How does a small protein grip a surface where oily side chains lie scattered among charged and polar ones? It has to cover the first kind without burying the second unpartnered. That is the problem posed by this site on a Knr4/Smi1-like domain-containing protein from Pseudomonas mangrovi, built from helices and neighbouring loops. Every structure and binding effect described here is a computed prediction, and none has been measured.

The target: MRVEWDTSICESQPLSAQQIEGFEKITGFNLPADYREIVQRFPNSYPSKSSFRVNVGNELFIAGFGILMTLNPFSEHENVLSTLIRLRKHQDLPENLLPFAAGGGGDYLCFSYSSSAIEPSVVFWFHEVPGPEGVYPVAENFAGLLDILFTEAD

The starting design, an 83-residue minibinder: RRRRMSLRELIEEFIEAFEGLFEWAEEAFRKIEEELEELEEEGASEEEVEEVIERLMGAAKDFLDLVEYIIEDFEKKLREARR

Here is the predicted structure of the unmutated complex.
């Protein structure tokens, strides 16, 4: 089933095409089209299904897709650009990663850009392991991530 | 596998990054100004006005942080291109 995006928890201000182009100019990243459409319409939203499985080392974790961060760098809420800057400065975030969703506890879902791939893959950035060793594969693309999200039972 | 960028390409990217920054900043400041005008027309409390003023100052600080980011990124790329 399709993921629905809840904008009732944090104020969501849709973005213009010009604002998205400005973000791409500032950062140099080309955003995947399906993600661009969703973040344009539903910045600062929460997905209706938020759990996913990820292998961290030799352990299988259930991690969370928290807030879909806005591209607006002037937001008072956590946003993509301020997060990128902070993680690069303090957590040794690899330069090919773009955080786009906050998880719990300081973890992030990131796009991972590679010269050998048509579109970025999705990785999990685990805050306890700084640098490239804290990067764990999740999905081949944004649509693939949404396809594997599930709701935990109580 | 990295292609070396020419100095012209680096300068063009730097200028384009500032164009992106100005577009975001103009929209941010315009929205704050509109909010303040609406609060003044409605007779908002001093606390409500003070909160908008704090957001304005925060936006200005965010603008400065982004300028610093763009400059630092350019300096890094320029250093890499000269190796």
């Amino acid at each position: 089933m399709r993921v629905e995006w809840d904008t009732s928890i944090c104020e969501s201000q849709p973005l213009s095409a010009q604002q998205i182009e400005g973000f791409e100019k500032i950062t140099g990243f080309n955003l995947p089209a399906d993600y661009r459409e969703i973040v344009q319409r539903f910045p600062n939203s929460y997905p209706s299904k938020s759990s996913f499985r990820v292998n961290v080392g030799n352990e299988l974790f259930i991690a969370g897709f928290g807030i879909l961060m806005t591209l607006n760098p002037f937001s008072e809420h956590e946003n993509v650009l301020s997060t990128l800057i902070r993680l690069r400065k303090h957590q040794d975030l690899p330069e090919n990663l773009l955080p786009f969703a906050a998880g719990g506890g300081g973890d992030y879902l990131c796009f991972s850009y590679s010269s050998s791939a048509i579109e970025p893959s999705v990785v999990f950035w685990f805050h306890e392991v700084p640098g490239p060793e804290g990067v764990y594969p999740v999905a081949e693309n944004f649509a693939g991530l949404l396809d594997i999200l599930f709701t935990e039972a109580d | 596998r990295r292609r070396r960028m020419s100095l012209r390409e680096l300068i063009e990217e730097f200028i384009e990054a500032f164009e992106g920054l100005f577009e975001w900043a103009e929209e941010a400041f315009r929205k704050i100004e509109e909010e303040l005008e609406e609060l003044e027309e409605e007779g908002a409390s001093e606390e409500e006005v003070e909160e908008v003023i704090e957001r304005l100052m925060g936006a200005a600080k965010d603008f400065l942080d982004l300028v610093e980011y763009i400059i630092e990124d350019f300096e890094k790329k320029l250093r890499e291109a000269r190796r």

The binder meets the site with two helices. Each trial mutates the best design so far, called the parent, and is judged against it. Mutations are always in the binder.

The first trial is Trp24→Ile, in the first helix. The tryptophan lies against target Leu15, Gln19, Gly22 and the Leu71–Phe74 loop, and hydrogen-bonds to the Gln19 backbone. The variant outperforms the start in silico and becomes the parent. Isoleucine gives up the hydrogen bond but keeps target Leu15, Gln19, Pro73 and Phe74 and adds Phe23, while binder Leu21 reaches target Ile26. The bulky indole may have kept the helix from settling.

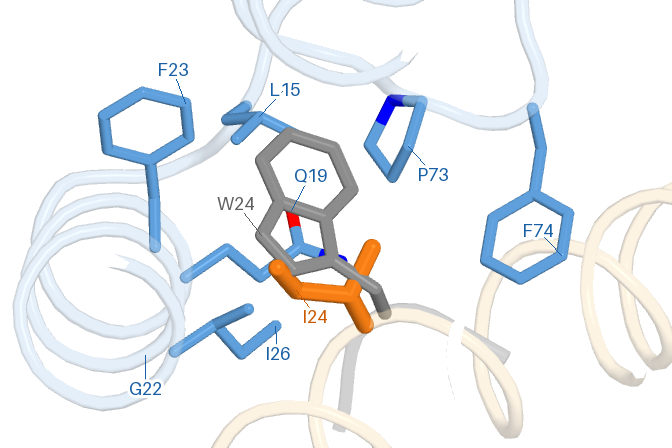
Trp24→Ile near target Leu15, Phe23, Pro73 and Phe74, with the old side chain gray, the new one orange and target residues blue. Only one of the repeated predictions is pictured each time, with dashes for its possible hydrogen bonds; the text goes by what most predictions agree on, which may be fewer bonds.

Glu23→Ala trims a first-helix side chain that rests on target Gln18. The score is essentially unchanged, and the parent stays. Alanine still touches Gln18, so the carboxylate seems to contribute little in this design.

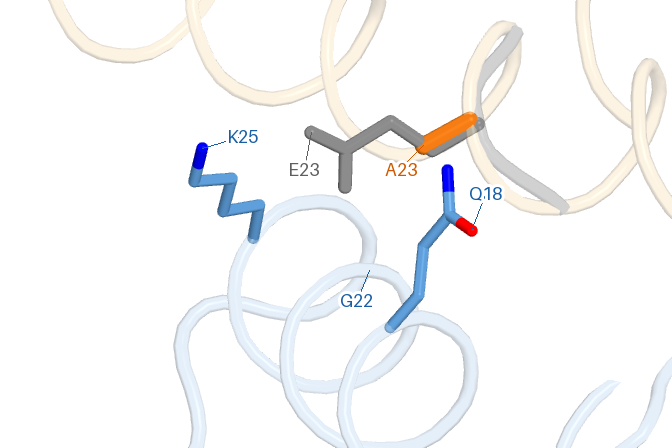
Glu23→Ala beside target Gln18, Gly22 and Lys25.

Trial 3 combines Ala25→Val with Ala59→Leu and Lys76→Arg in the second helix. Ala25 touches target Phe74, Ala59 grazes it, and Lys76 forms a salt bridge with target Glu95. This variant underperforms in silico. Valine and leucine both contact Phe74, but binder Ile24 loses target Leu15 and Phe23. Arginine keeps the bridge while approaching the target's positive Arg88. Crowding or repulsion could be responsible.

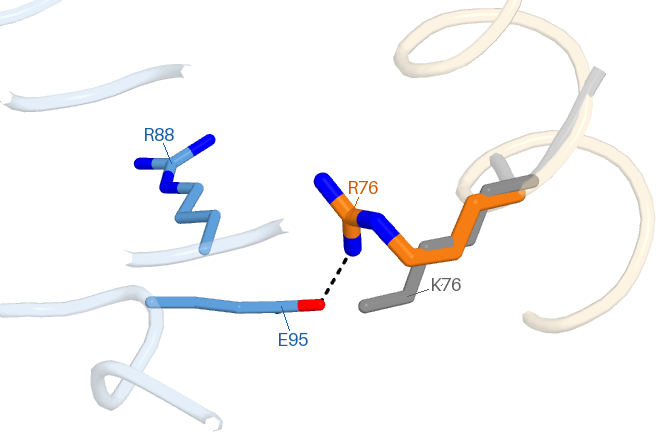
Lys76→Arg with target Arg88 and Glu95.

Ile24→Phe replaces the side chain nestled among target Leu15, Gln19, Phe23, Pro73 and Phe74. Phenylalanine is superior by the score and is carried forward. It lets go of Leu15 but reaches Ile26, Leu71 and Asn72, and binder Glu19 gains a salt bridge to target Lys25. A flat ring plausibly fills this hollow better than isoleucine, without tryptophan's bulk.

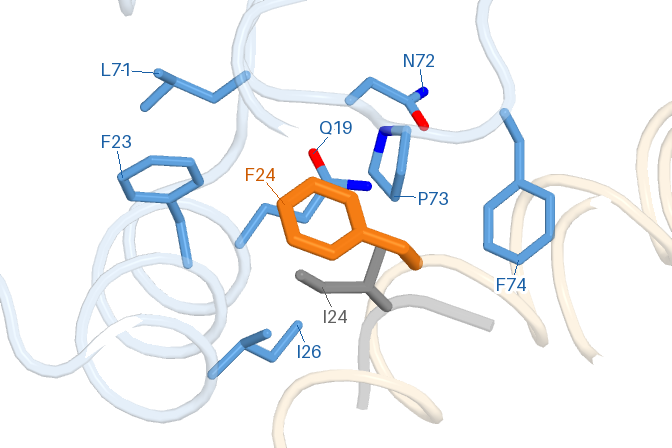
Ile24→Phe among target Phe23, Ile26 and the Leu71–Phe74 loop.

Next come Glu16→Arg, Phe24→Met and Ala59→Arg. Glu16 leans on target Lys25, Phe24 fills the hollow, and Ala59 skims target Phe74. By the score, the result is inferior. Arg59 hydrogen-bonds to the Phe74 backbone, but Met24 loses target Ile26, Leu71, Asn72 and Phe74, and Arg16 brings positive charge to Lys25. Thinner packing and repulsion are both plausible costs.

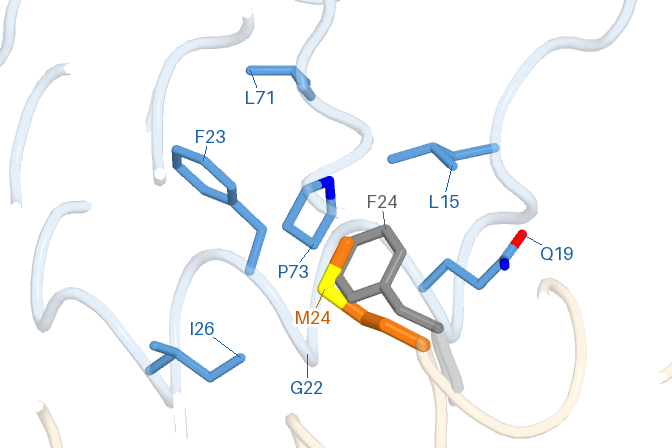
Phe24→Met near target Gln19, Gly22, Phe23 and Pro73.

Tyr69→His changes a second-helix ring that touches target Ile26 and Ile85 and hydrogen-bonds to Arg88. It underperforms the parent in silico. Histidine retains only Ile85, suggesting that in this setting the shorter side chain cannot span the same gap.

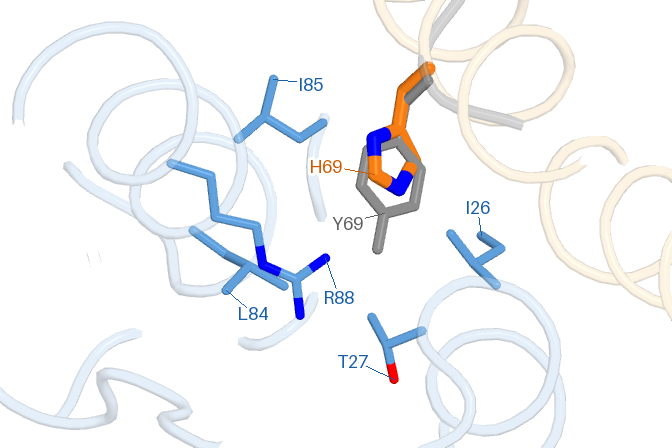
Tyr69→His near target Ile26, Ile85 and Arg88.

Trial 7 joins Tyr69→His to Glu16→Ile and Leu66→Tyr. Tyr69 and Glu16 sit as before, and Leu66, in the second helix, meets target Pro73, Phe74 and Leu81. Together they outperform the parent in silico, and all three are kept. Tyr66 preserves leucine's contacts, extends to Ser82 and Ile85, and hydrogen-bonds to the Pro73 backbone. Ile16 lies along target Glu21 and Lys25, whose stems offer nonpolar surface. His69 now touches Ile26 and bonds to its backbone. Since histidine alone was a setback, the gain probably depends on one or both companions.

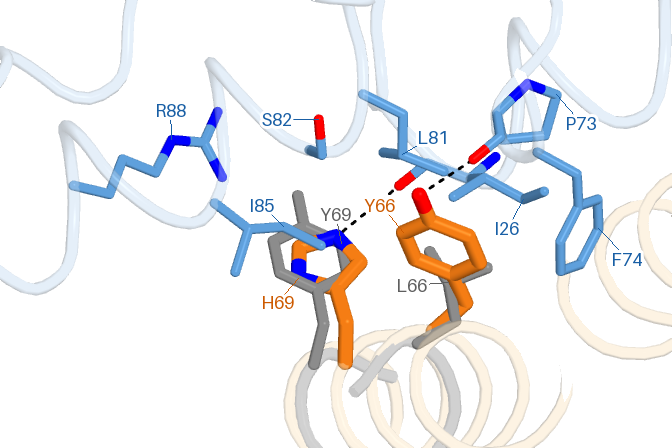
Leu66→Tyr and Tyr69→His with target Ile26, Pro73, Leu81 and Ile85.

Glu13→His, Ala17→Met and Ala28→Val all alter the first helix. Glu13 forms a salt bridge with target Lys25, Ala17 touches Lys25 and Ile26, and Ala28 touches target Phe74. The variant is far inferior by the score, and no reliable bound arrangement emerges. Enlarging closely fitted alanines may push the helix away, though the lost bridge could also matter.

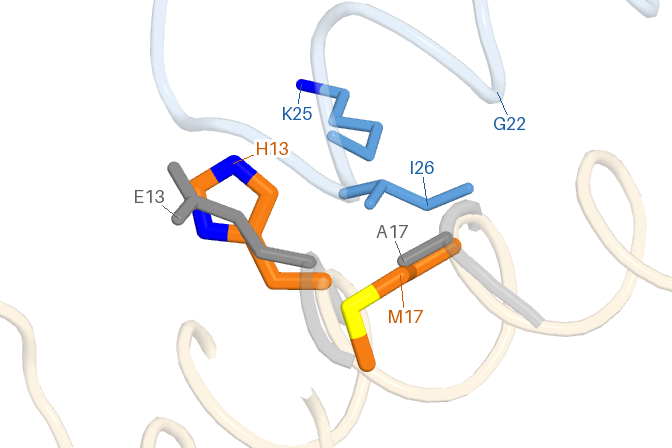
Ala17→Met and Glu13→His near target Gly22, Lys25 and Ile26.

Glu27→Gln removes the charge from a first-helix residue that hydrogen-bonds to target Gln19. The two designs run level in silico, so glutamate remains. Glutamine makes the bond too, which apparently needs no charge.

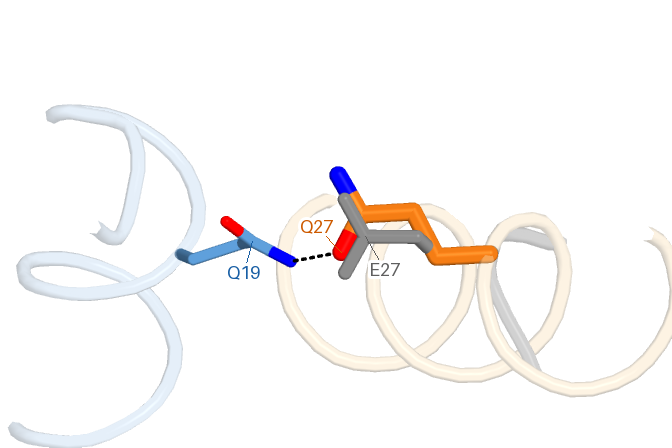
Glu27→Gln beside target Gln19.

Trial 10 makes Glu23→Asn, Phe24→Ile and Asp62→Val. In this parent Glu23 hydrogen-bonds to target Ser16 and Gln18, Phe24 touches Leu15, Gln19 and Asn72–Phe74, and second-helix Asp62 lies against target Phe74. The combination underperforms badly in silico. Val62 keeps Phe74, but Asn23 loses both bonds, making a backbone one to Gln19 instead, and Ile24 loses Asn72. Binder Glu19 also leaves target Gln18. Reversing the earlier gain at position 24 probably explains part of the drop.

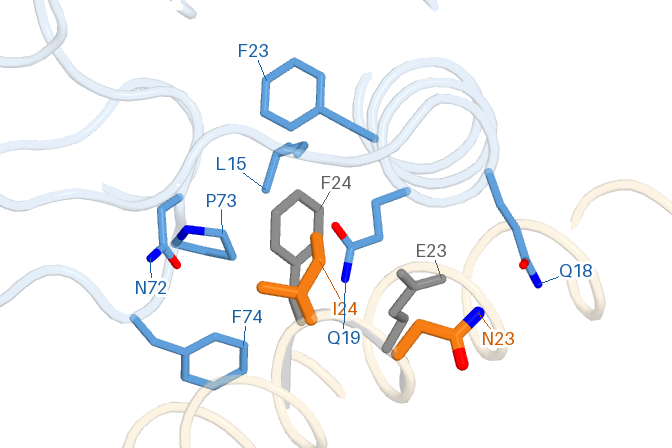
Phe24→Ile and Glu23→Asn with target Leu15, Gln18, Gln19 and Asn72–Phe74.

Glu72→Asp shortens a second-helix residue with no lasting hold on the target. The score hardly moves, and the parent stands. Aspartate stays clear as well, so the interface has little reason to respond.

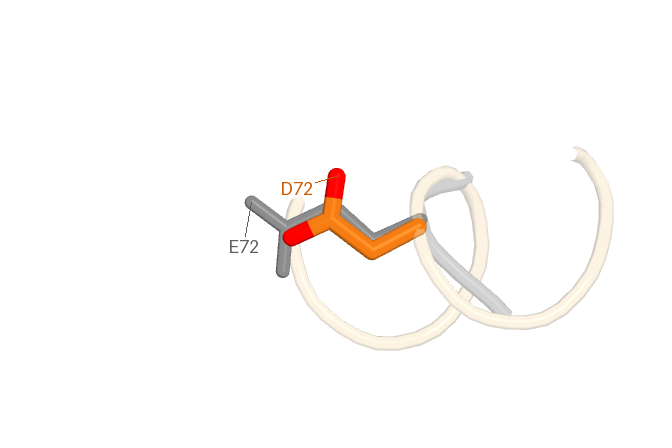
Glu72→Asp, with no target residue near enough to draw.

Asp65→Glu lengthens another second-helix residue that lacks a regular target partner. It ties with the parent in silico and is set aside. Glutamate reaches target Ile85, but a charged side chain may gain little from brushing a hydrophobic one.

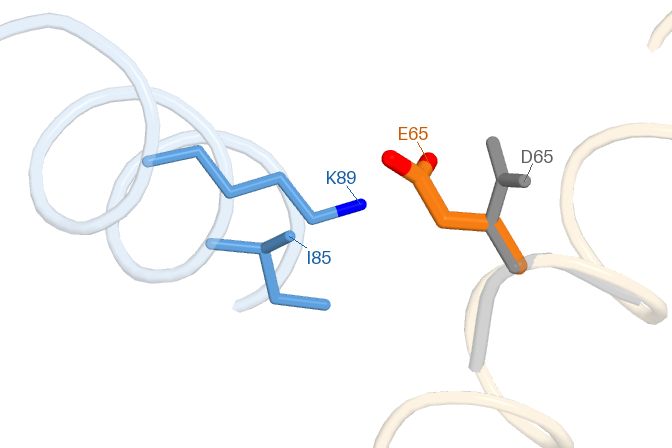
Asp65→Glu near target Ile85 and Lys89.

Gly20→Thr, Leu39→Val and Tyr66→Ala come together. In the first helix, Gly20 grazes target Gln18, Gln19 and Gly22, and Leu39 is off the interface. Tyr66 stretches from target Pro73 to Ile85. This design is inferior by the score. Thr20 contacts target Gly22 and Ile26, and Val39 stays away, while Ala66 loses the Pro73 hydrogen bond and only just reaches Leu81 and Ile85. The missing ring is the likeliest cause, although it is not tested alone.

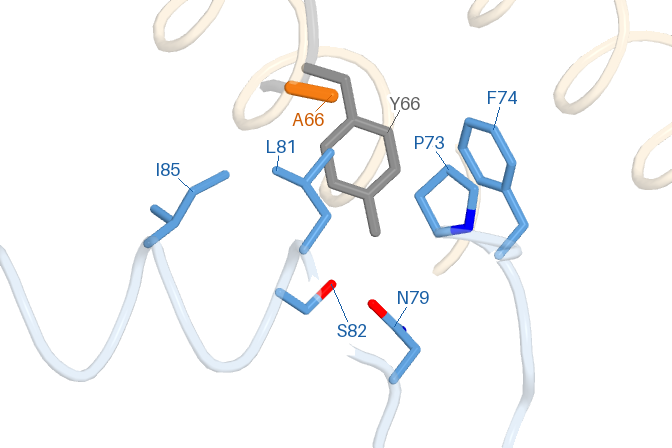
Tyr66→Ala near target Pro73, Phe74, Leu81 and Ile85.

Asp73→Leu puts a hydrophobic group at a second-helix position with no consistent target contact. In silico it is on a par with the parent, which is retained. Leucine merely brushes target Lys25 and Ile26, probably burying too little surface to matter.

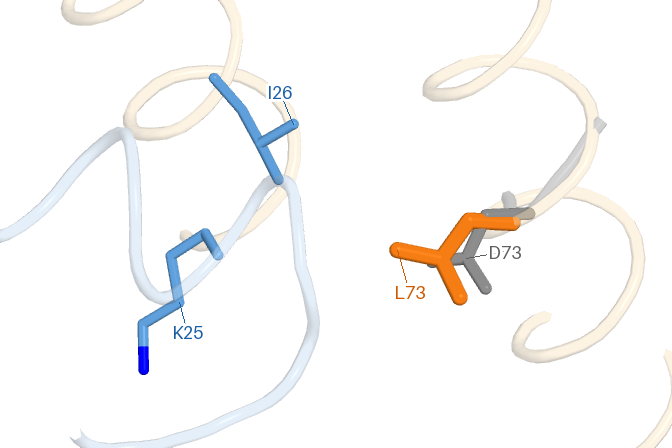
Asp73→Leu near target Lys25 and Ile26.

Trial 15 combines Asp73→Leu with Glu13→Asn and Phe74→Tyr. Glu13 is salt-bridged to target Lys25, while Asp73 and the binder's own Phe74, also in the second helix, have no firm target partners. The trio is superior by the score and forms the new parent. Tyr74 hydrogen-bonds to the Lys25 backbone, Asn13 touches Lys25 without the bridge, and Leu73 remains peripheral. The new hydroxyl is an appealing explanation, since leucine alone made no difference, but asparagine or the combination could contribute.

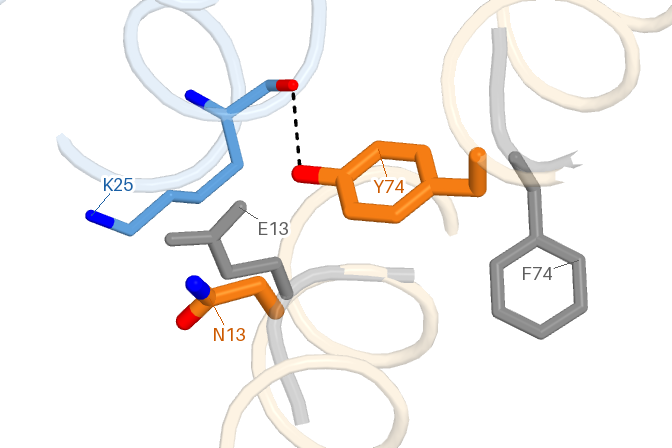
Glu13→Asn and Phe74→Tyr around target Lys25.

Ile16→Leu, Leu21→Ala and Phe24→Leu rework the first helix. Ile16 touches target Glu21 and Lys25, Leu21 meets target Phe74, and Phe24 occupies its hollow. The variant underperforms by a wide margin in silico, leaving its position on the target uncertain. All three replacements are nonpolar, so lost volume or altered shape is the probable trouble.

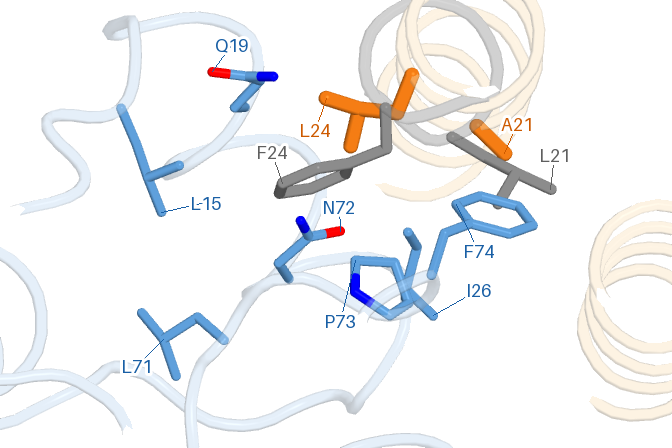
Phe24→Leu and Leu21→Ala, overlaid on the parent's pose, near target Leu15, Ile26 and Leu71–Phe74.

Leu21→Lys changes just the leucine resting against target Phe74. By the score it is greatly inferior, again without a trustworthy binding geometry. Lysine likely replaces hydrophobic packing with a charge that is costly to bury. Together with the preceding trial, this suggests that position 21 needs a substantial nonpolar side chain.

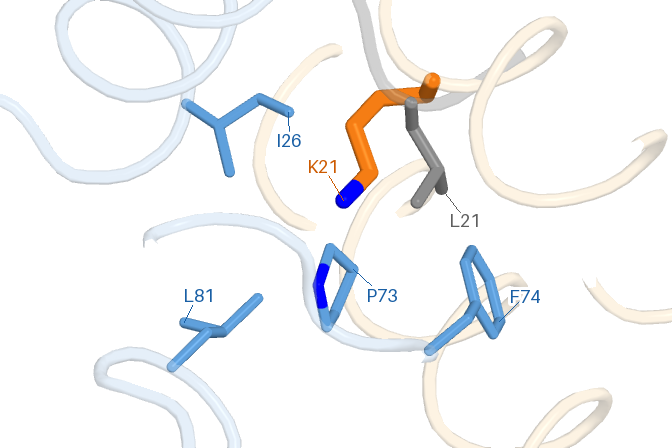
Leu21→Lys near target Ile26, Pro73, Phe74 and Leu81.

The best design overall comes from trial 15. It carries Glu13→Asn, Glu16→Ile, Trp24→Phe, Leu66→Tyr, Tyr69→His, Asp73→Leu and Phe74→Tyr, far outperforms the start in silico, and has a confidently predicted interface.

Its sequence: RRRRMSLRELIENFIIAFEGLFEFAEEAFRKIEEELEELEEEGASEEEVEEVIERLMGAAKDFLDYVEHIIELYEKKLREARR

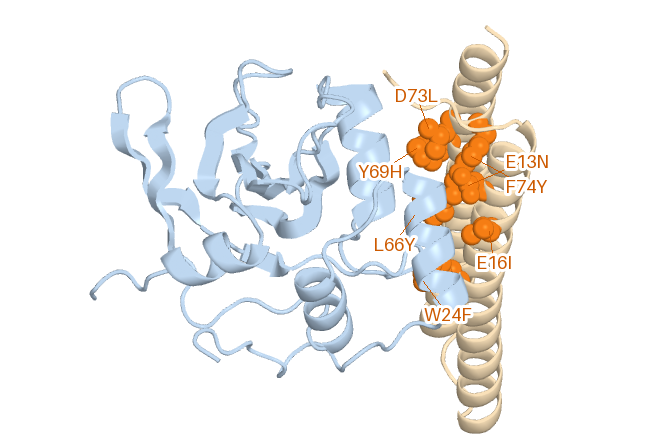
The final complex, with the target pale blue, the binder pale orange and side chains that differ from the start as orange spheres.

The predictions favor a close hydrophobic fit around target Pro73 and Phe74. Binder Leu21, Ala25, Ala28 and Phe63 gather around Phe74, while position 24 fills the neighbouring hollow by target Leu15 and Gln19. The evidence from single mutations is clearest here: keep a hydrophobe like leucine at 21, and prefer phenylalanine to isoleucine or tryptophan at 24.

They also favor rings that hydrogen-bond to the target's backbone, though these arrive in groups of mutations. Binder Tyr66 bonds to target Pro73 while covering Leu81 and Ile85, His69 bonds to Ile26, and Tyr74 bonds to Lys25. Binder Ile16, Ala17 and Ile70 add nonpolar cover along the helix carrying target Lys25 and Ile26. At the edges, binder Glu23 and Glu27 supply hydrogen bonds, and Arg55 and Lys76 pair with target Glu76 and Glu95.

The computed results argue against a charge at binder position 21 and against histidine at 69 without its companion mutations. More tentatively, they discourage shrinking Leu21 or Tyr66, enlarging the alanines at 17, 25, 28 and 59, and bringing positive charge toward target Lys25 or Arg88. Conservative swaps at binder positions 27, 65 and 72 are predicted to change little.